Substitutions in an antibody Fv against an ArpU family transcriptional regulator

The target was an ArpU family transcriptional regulator, or possibly one domain of it. Its site combined helices and loops, with hydrophobic side chains lying among charged ones.

Target sequence: MLELFREIDEKATQVKAKKILQIYRRLCRIAGSEYTVRSASAFSDQPRSKNNQPSKGLETFVVKRLDAEREKAEIDKAISLLSSDMYKEILIRRFCKARQCSNICIYMDLDLSESEFYREQSKALLEFAEWYKAGELLVFKP

Starting Fv: VH: QVQLVQSGAEVKKPGASVKVSCKAFGYTFTSHLIHWVRQAPGQGLEWVGWIRPITGITNYAQKFQGRVTMTRDTSISTAYMELSRLRSDDTAVYYCARAHHRPSVLAIWGQGTMVTVSS VL: DIQMTQSPSSVSASVGDRVTIACRASESVYNYLNWYQQRPGKAPQLLIIAASNLVSGVPSRFSGSGSGTDFTLTINSLQPEDFATYYCQQGYSLRPTFGGGTKLEIK

Predicted starting complex, target first:
């Protein structure tokens, strides 16, 4: 039985949102998108000539890539719907950009104090949870 | 306690515009989307669009692009839908509905506003 | 936009009957499908969220099931107040869409 007016458990919701966002970079690697932009430096750029020969595993590999693309797109969509560019920047820099920054790097770049950063990140995570897969991550108090 | 109260019935001629209001009570107006849904007499529900009150960002059904404008005034907790270049087949009851925290769940509905377009 | 198709468009039934209403989406909406009841002359009311979750206060004789593209609403042991029109609505995309409705009439 679903209560329309139960309060959101903000901490539990934010934990779920963070867990989903934490897999974003792995999804990019599996999907073969945007990860090379982050690390288009000298190492591992050259694809080995022995690509995964078309074999009995080819169909499975294509399905896994398509699933990762779909899951990445769900995260991208939810981020695009956030109400503030600051929320977008915080989540993109922390979870999505190929070049990882420390939290200190992020809030210095955004001209935020440490306390402002965590306050804004908390709001961003809650909004992300509202949009991600039609609110799948929302946790309600009993 | 949570409710949406809409403006009264309107009669318009073809080619005119109509603006329907939807005033929210009993909750923080900016915390939920407002959807607009219409229903022609004897017909089903047709989604018109939504507005995100905190930003004013909108999303309209393709059918209404270019003819509908959704706005809000956060100081009086009121959403508006304006439909221009009215035709007789725009005759319908127009509902506003507040979303659940899940944005596409239309949890609380206004009473509806009848708009009649006749020459 | 995602097309939603309901069947039947109308059904006649007696108090105490079991009725099943079908809803089909033109592409997968996963479980993001909602059901609404509309009594004559009234605004719609939300019954079910996410295919199978009854809203608080909705009688337990209502149930929903399905995922992907095929969904059903079942009403067990119809009561007089259940004679209304029922709508499915997908909430997966940014542009929600409704089914055409199923009118449930007393026989």
């Amino acid at each position: 039985m679903l209560e329309l007016f139960r309060e959101i458990d903000e901490k539990a919701t934010q934990v779920k949102a963070k867990k989903i966002l934490q897999i974003y970079r792995r999804l990019c690697r599996i999907a073969g998108s945007e990860y090379t932009v982050r690390s288009a430096s000298a190492f591992s750029d050259q694809p080995r000539s022995k690509n995964n020969q078309p074999s009995k595993g080819l169909e499975t590999f294509v399905v896994k890539r398509l699933d990762a693309e779909r899951e990445k797109a769900e995260i991208d969509k939810a981020i695009s719907l956030l109400s503030s560019d600051m929320y977008k920047e915080i989540l993109i820099r922390r979870f999505c950009k190929a070049r990882q920054c420390s939290n200190i790097c992020i809030y210095m770049d955004l001209d935020l104090s440490e306390s402002e950063f965590y306050r804004e990140q908390s709001k961003a995570l809650l909004e992300f949870a509202e949009w991600y897969k039609a609110g799948e991550l929302l946790v309600f108090k009993p | 306690q949570v409710q949406l109260v809409q403006s009264g019935a309107e009669v318009k001629k073809p080619g005119a515009s109509v603006k329907v209001s939807c005033k929210a009570f009993g909750y923080t107006f900016t915390s939920h989307l407002i959807h607009w849904v219409r229903q022609a007499p004897g017909q089903g529900l047709e989604w018109v669009g939504w507005i995100r009150p905190i930003t004013g960002i909108t999303n309209y059904a393709q059918k209404f692009q270019g003819r509908v404008t959704m706005t809000r005034d956060t100081s009086i907790s009121t959403a508006y839908m304006e439909l221009s270049r009215l035709r007789s087949d725009d005759t319908a009851v127009y509902y506003c509905a507040r979303a659940h925290h899940r944005p596409s769940v239309l949890a609380i509905w206004g009473q509806g506003t009848m708009v009649t377009v006749s020459s | 936009d995602i097309q939603m198709t309901q069947s039947p468009s109308s059904v006649s039934a007696s108090v105490g009957d079991r009725v099943t209403i079908a809803c089909r989406a033109s592409e997968s909406v996963y479980n993001y499908l909602n059901w609404y009841q509309q009594r004559p002359g009234k605004a719609p009311q939300l019954l079910i969220i996410a295919a199978s979750n009854l809203v608080s206060g909705v009688p337990s004789r209502f149930s929903g099931s399905g995922s992907g593209t095929d969904f059903t609403l079942t009403i067990n042991s119809l009561q007089p107040e259940d004679f209304a029109t029922y709508y499915c609505q997908q909430g997966y995309s940014l542009r929600p869409t409704f089914g055409g409705g199923t009118k449930l009439e007393i026989k």

The site included the target's N-terminal L4, F5 and I8, helical E74, L81, E130 and W131, and loop residues from K133 to F140. Numbering is sequential along each chain, and binder residues are marked heavy or light. All structures and binding outcomes here were computer predictions, not measurements.

The first mutant changed Y to L at light position 32 and V to T at light position 55. The tyrosine had hydrogen-bonded to target E136 and the K133 backbone, and the valine had touched target L4. The pair was predicted to impair binding. No reliable pose emerged, though leucine's inability to make those hydrogen bonds may have contributed.

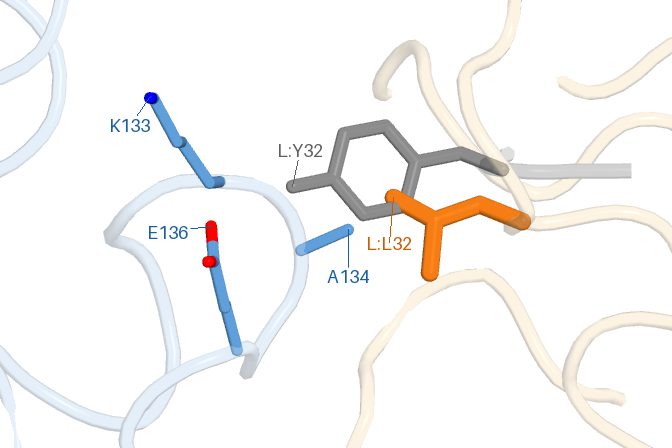
Y to L at light position 32 near target K133, A134 and E136, with the old side chain gray, the new orange and target residues blue. Here and below, any dashes link polar atoms that lie close in one sampled model; some don't hold up in repeat predictions, and the text doesn't count them.

Next came P to L at heavy position 103 and S to H at light position 56. The CDR-H3 proline had rested against target E130 and W131, while the serine had hydrogen-bonded to target L2 and E3. A large predicted loss followed, with a complex too uncertain to explain it.

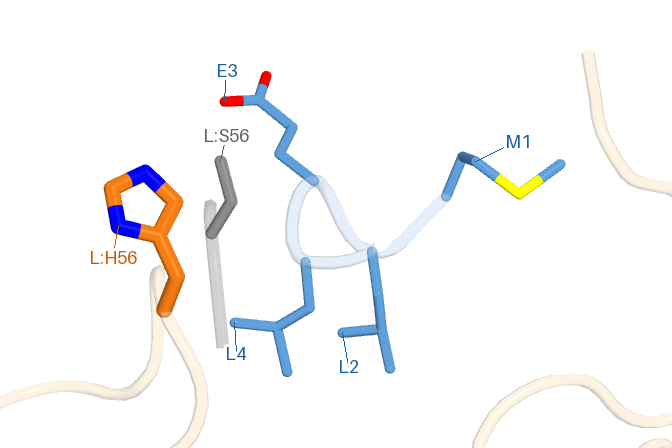
S to H at light position 56 beside target M1 through L4.

Another mutant combined W to Y at heavy position 50 with P to N at heavy position 103, replacing residues that lay against target W131. This was expected to hurt binding badly. The Fv could not be placed reliably, but a smaller ring and a polar amide might cover the target's indole less well.

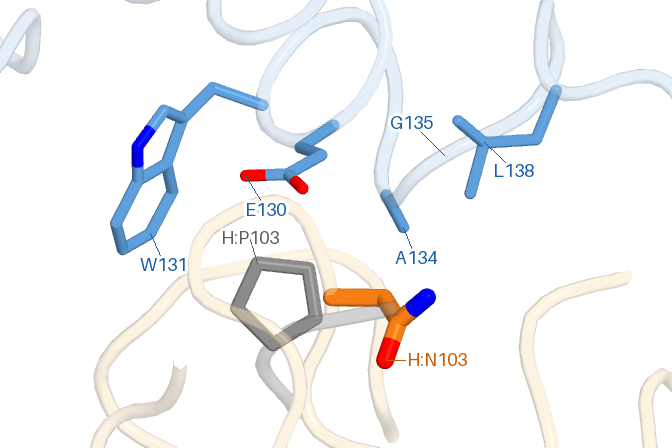
P to N at heavy position 103, overlaid on the earlier pose near target E130 and W131.

T to D at heavy position 55 came with L to Y at light position 54. The threonine had touched target S83, and the leucine target M1 and the L2 backbone. The pair was predicted to improve binding and became the running best. The aspartate only grazed S83, and the tyrosine had no lasting partner. Heavy R52 gained a hydrogen bond to the target L81 backbone but lost target E127 and W131, and heavy H100 left target L4. The arginine's new bond may have helped, though the contacts did not clearly explain the gain.

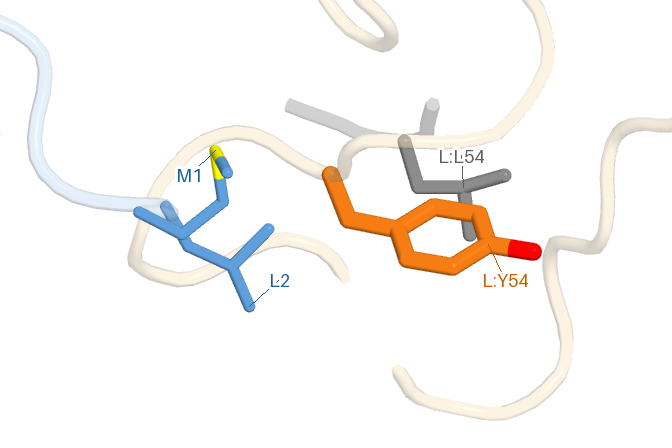
L to Y at light position 54 near target M1 and L2.

On that background, R to Y at heavy position 52 accompanied N to F at light position 53. The arginine had engaged target L81 and S83, whereas the asparagine had no stable contact. The predicted loss was large, and no dependable pose resulted. Tyrosine perhaps could not reproduce the arginine's backbone bond.

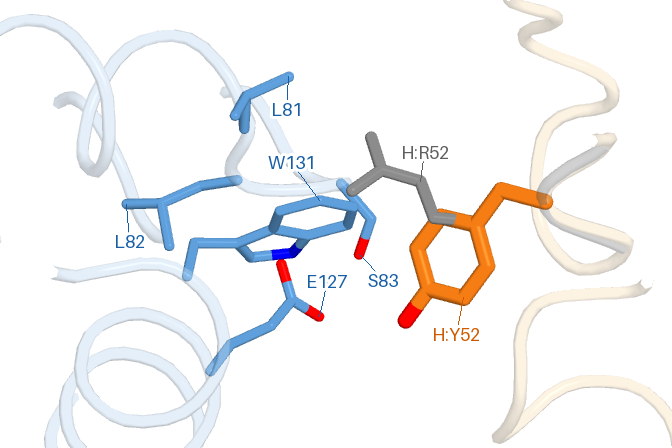
R to Y at heavy position 52, overlaid on the earlier pose near target L81, S83 and W131.

The next substitutions were I to K at heavy position 108, which had just brushed target L4, and Y to W at light position 54, which had no regular partner. They were predicted to impair binding severely. The geometry was unresolved, but a charge beside the target's leucine may have been unfavorable.

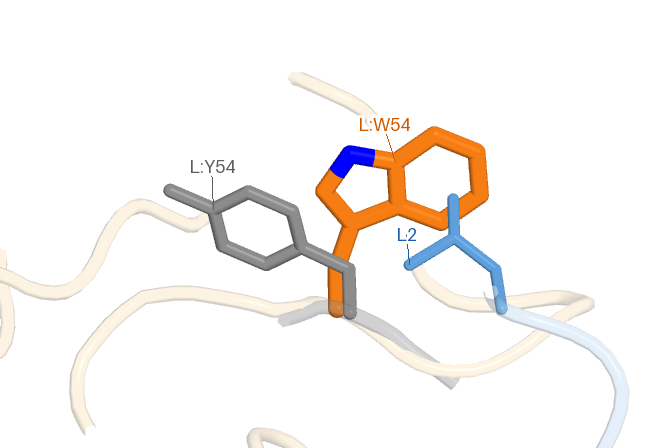
Y to W at light position 54, overlaid on the earlier pose near target L2.

H to G at heavy position 100 was paired with Y to R at light position 32. The histidine had met target F140, and the tyrosine target K133, A134 and E136. The result was a large predicted loss without a trustworthy pose. Glycine removed a ring and might also have loosened CDR-H3.

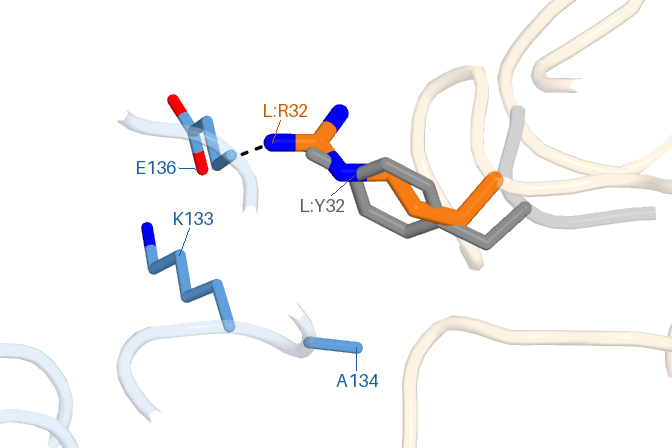
Y to R at light position 32 near target K133, A134 and E136.

R to Y at heavy position 52 was then combined with H to Y at heavy position 101. The arginine had contacted target L81 and S83, while the histidine had touched target I8 and hydrogen-bonded to E130. These changes were expected to hurt greatly. No clear arrangement emerged to show whether either was chiefly responsible.

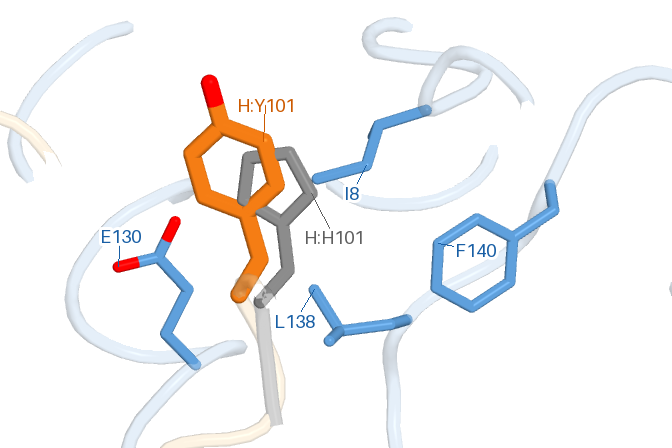
H to Y at heavy position 101, overlaid on the earlier pose near target I8 and E130.

H to Y at heavy position 101 also appeared with Y to K at light position 32, replacing the hydrogen-bond partners of target E130 and E136, respectively. The mutant was predicted to impair binding sharply. Its placement was uncertain, though tyrosine may have been too bulky for the histidine's space.

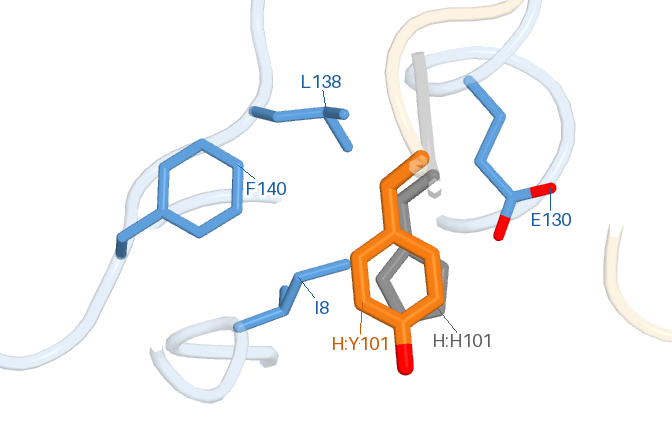
H to Y at heavy position 101 among target I8, E130, L138 and F140.

Y to L at light position 54 restored the starting residue, alongside G to Y at light position 91. The outgoing tyrosine had no persistent contact, and the CDR-L3 glycine had scarcely reached target A134. A predicted gain made this the running best. Light Y91 lay against A134, light L54 regained its backbone bond to target L2, and heavy H100 and light L46 met target L4. A ring covering the small alanine plausibly helped, but so might the N-terminal contacts.

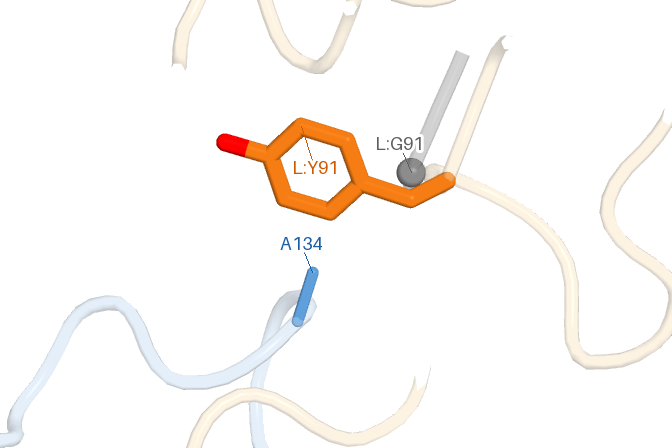
G to Y at light position 91 beside target A134.

The following mutant carried R to Y at heavy position 102 and Y to K at light position 32. The arginine had touched target G135, and the tyrosine target K133, A134 and E136. The pair was predicted to improve binding greatly and became the running best. Heavy Y102 spread across target G135, L138 and F140, while light K32 kept A134 and formed a salt bridge with E136. Heavy H101 reached F140 but lost its bond to target E130, and light L46 left target L4.

The aromatic ring probably suited the loop's hydrophobic residues, and the lysine its glutamate, though neither was tested alone. Since light K32 was accommodated here, its earlier result may have reflected the accompanying heavy Y101 or the different background.

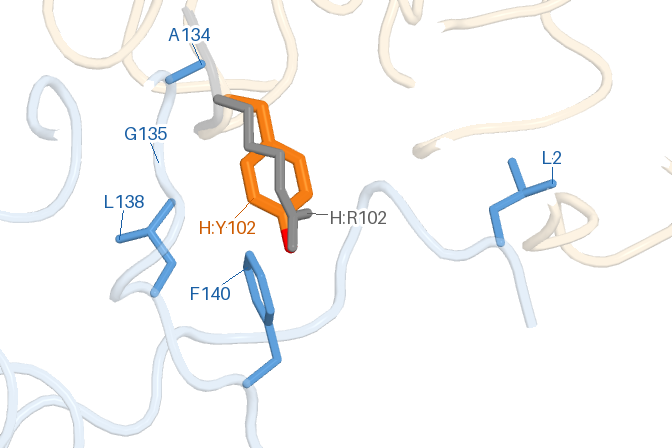
R to Y at heavy position 102 near target G135, L138 and F140.

R to K at heavy position 52 and Y to M at heavy position 102 replaced the partner of target L81 and S83 and that of target G135, L138 and F140. The predicted loss was large. Lysine kept the L81 bond but traded S83 for target W131. Methionine retained only G135, and heavy H101 shifted from F140 to target E130. Reduced cover of the hydrophobic loop was a likely contributor.

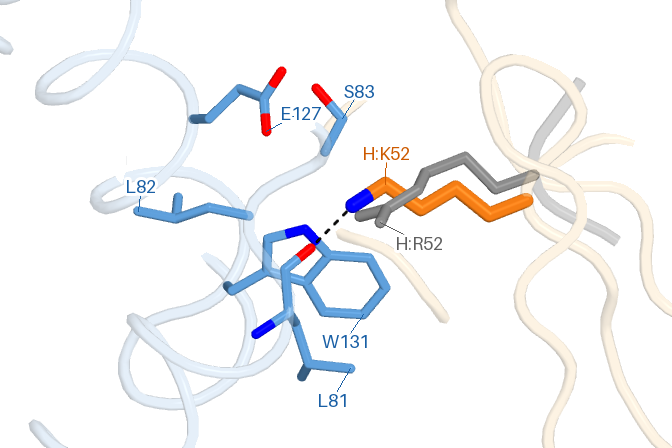
R to K at heavy position 52 near target L81, S83, E127 and W131.

L to F at heavy position 33 came with V to R at light position 55. The CDR-H1 leucine had sat against target W131, while the valine by now lacked a consistent contact. The combination was expected to hurt substantially. With no credible pose, crowding at W131 remained only a guess.

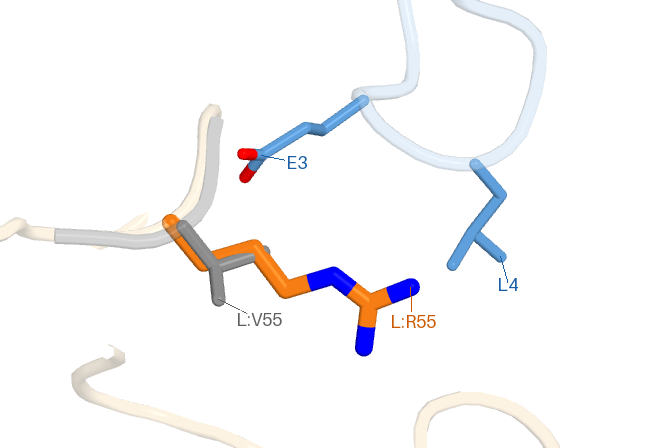
V to R at light position 55, overlaid on the earlier pose near target E3 and L4.

R to F at heavy position 52 was tried with Y to I at heavy position 102. The arginine had held target L81 and S83, and the tyrosine target G135, L138 and F140. This was predicted to impair binding strongly. Phenylalanine met target W131 but could not supply the L81 bond, and isoleucine reached only G135. New contacts elsewhere, including heavy D55 with target S83, apparently did not compensate.

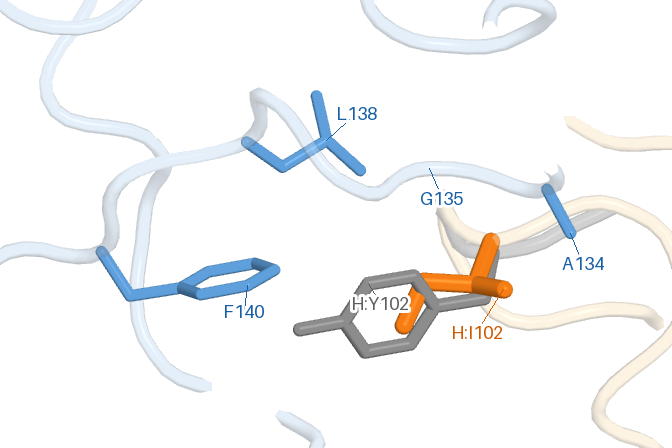
Y to I at heavy position 102 near target G135, L138 and F140.

P to F at heavy position 103 was joined by Y to A at light position 91. The proline had contacted target E130 and W131, and the tyrosine target A134. A large predicted loss resulted, with no settled pose. Removing proline may have reshaped CDR-H3, and alanine may have left A134 uncovered.

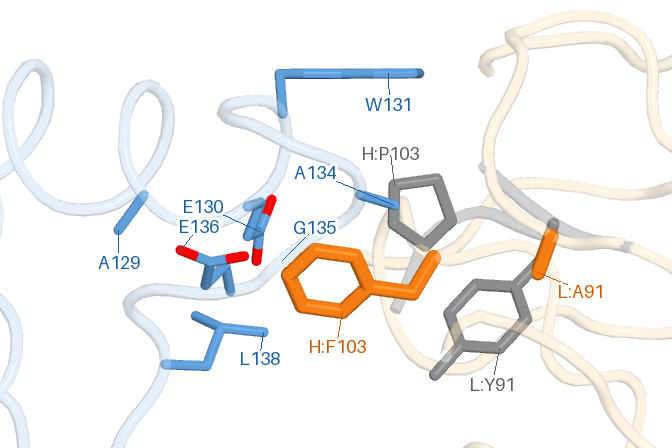
P to F at heavy position 103 and Y to A at light position 91, overlaid on the earlier pose near target E130, W131 and A134.

The best design overall differed from the start by heavy D55, heavy Y102, light K32 and light Y91. It was predicted to bind far better, with a confidently modelled interface.

Final Fv: VH: QVQLVQSGAEVKKPGASVKVSCKAFGYTFTSHLIHWVRQAPGQGLEWVGWIRPIDGITNYAQKFQGRVTMTRDTSISTAYMELSRLRSDDTAVYYCARAHHYPSVLAIWGQGTMVTVSS VL: DIQMTQSPSSVSASVGDRVTIACRASESVYNKLNWYQQRPGKAPQLLIIAASNLVSGVPSRFSGSGSGTDFTLTINSLQPEDFATYYCQQYYSLRPTFGGGTKLEIK

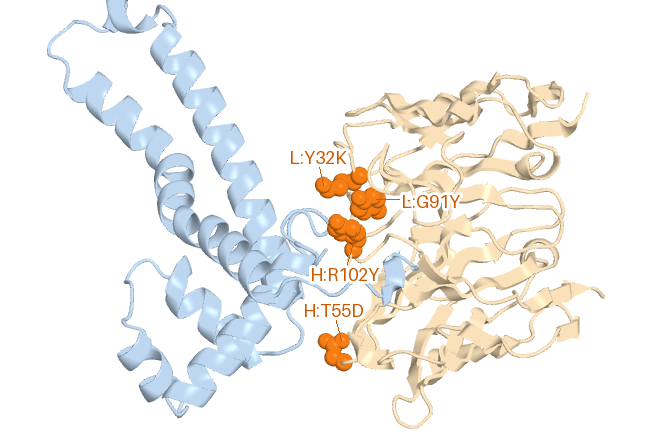
The final complex, with the target pale blue, the binder pale orange and side chains differing from the start as orange spheres.

For this target, the predictions favored aromatic cover of the C-terminal loop, with heavy Y102 over target L138 and F140 and light Y91 against target A134, plus light K32 opposite the target's acidic E136. They favored keeping heavy H100 and H101 near F140, hydrophobic heavy L33, W50 and P103 around target W131, and heavy R52 as a donor to the target L81 backbone. They disfavored mutants that replaced heavy R52 or P103, put methionine or isoleucine at heavy position 102, or put tyrosine at heavy position 101. Every substitution came in a pair, so these single-position preferences remained inferences.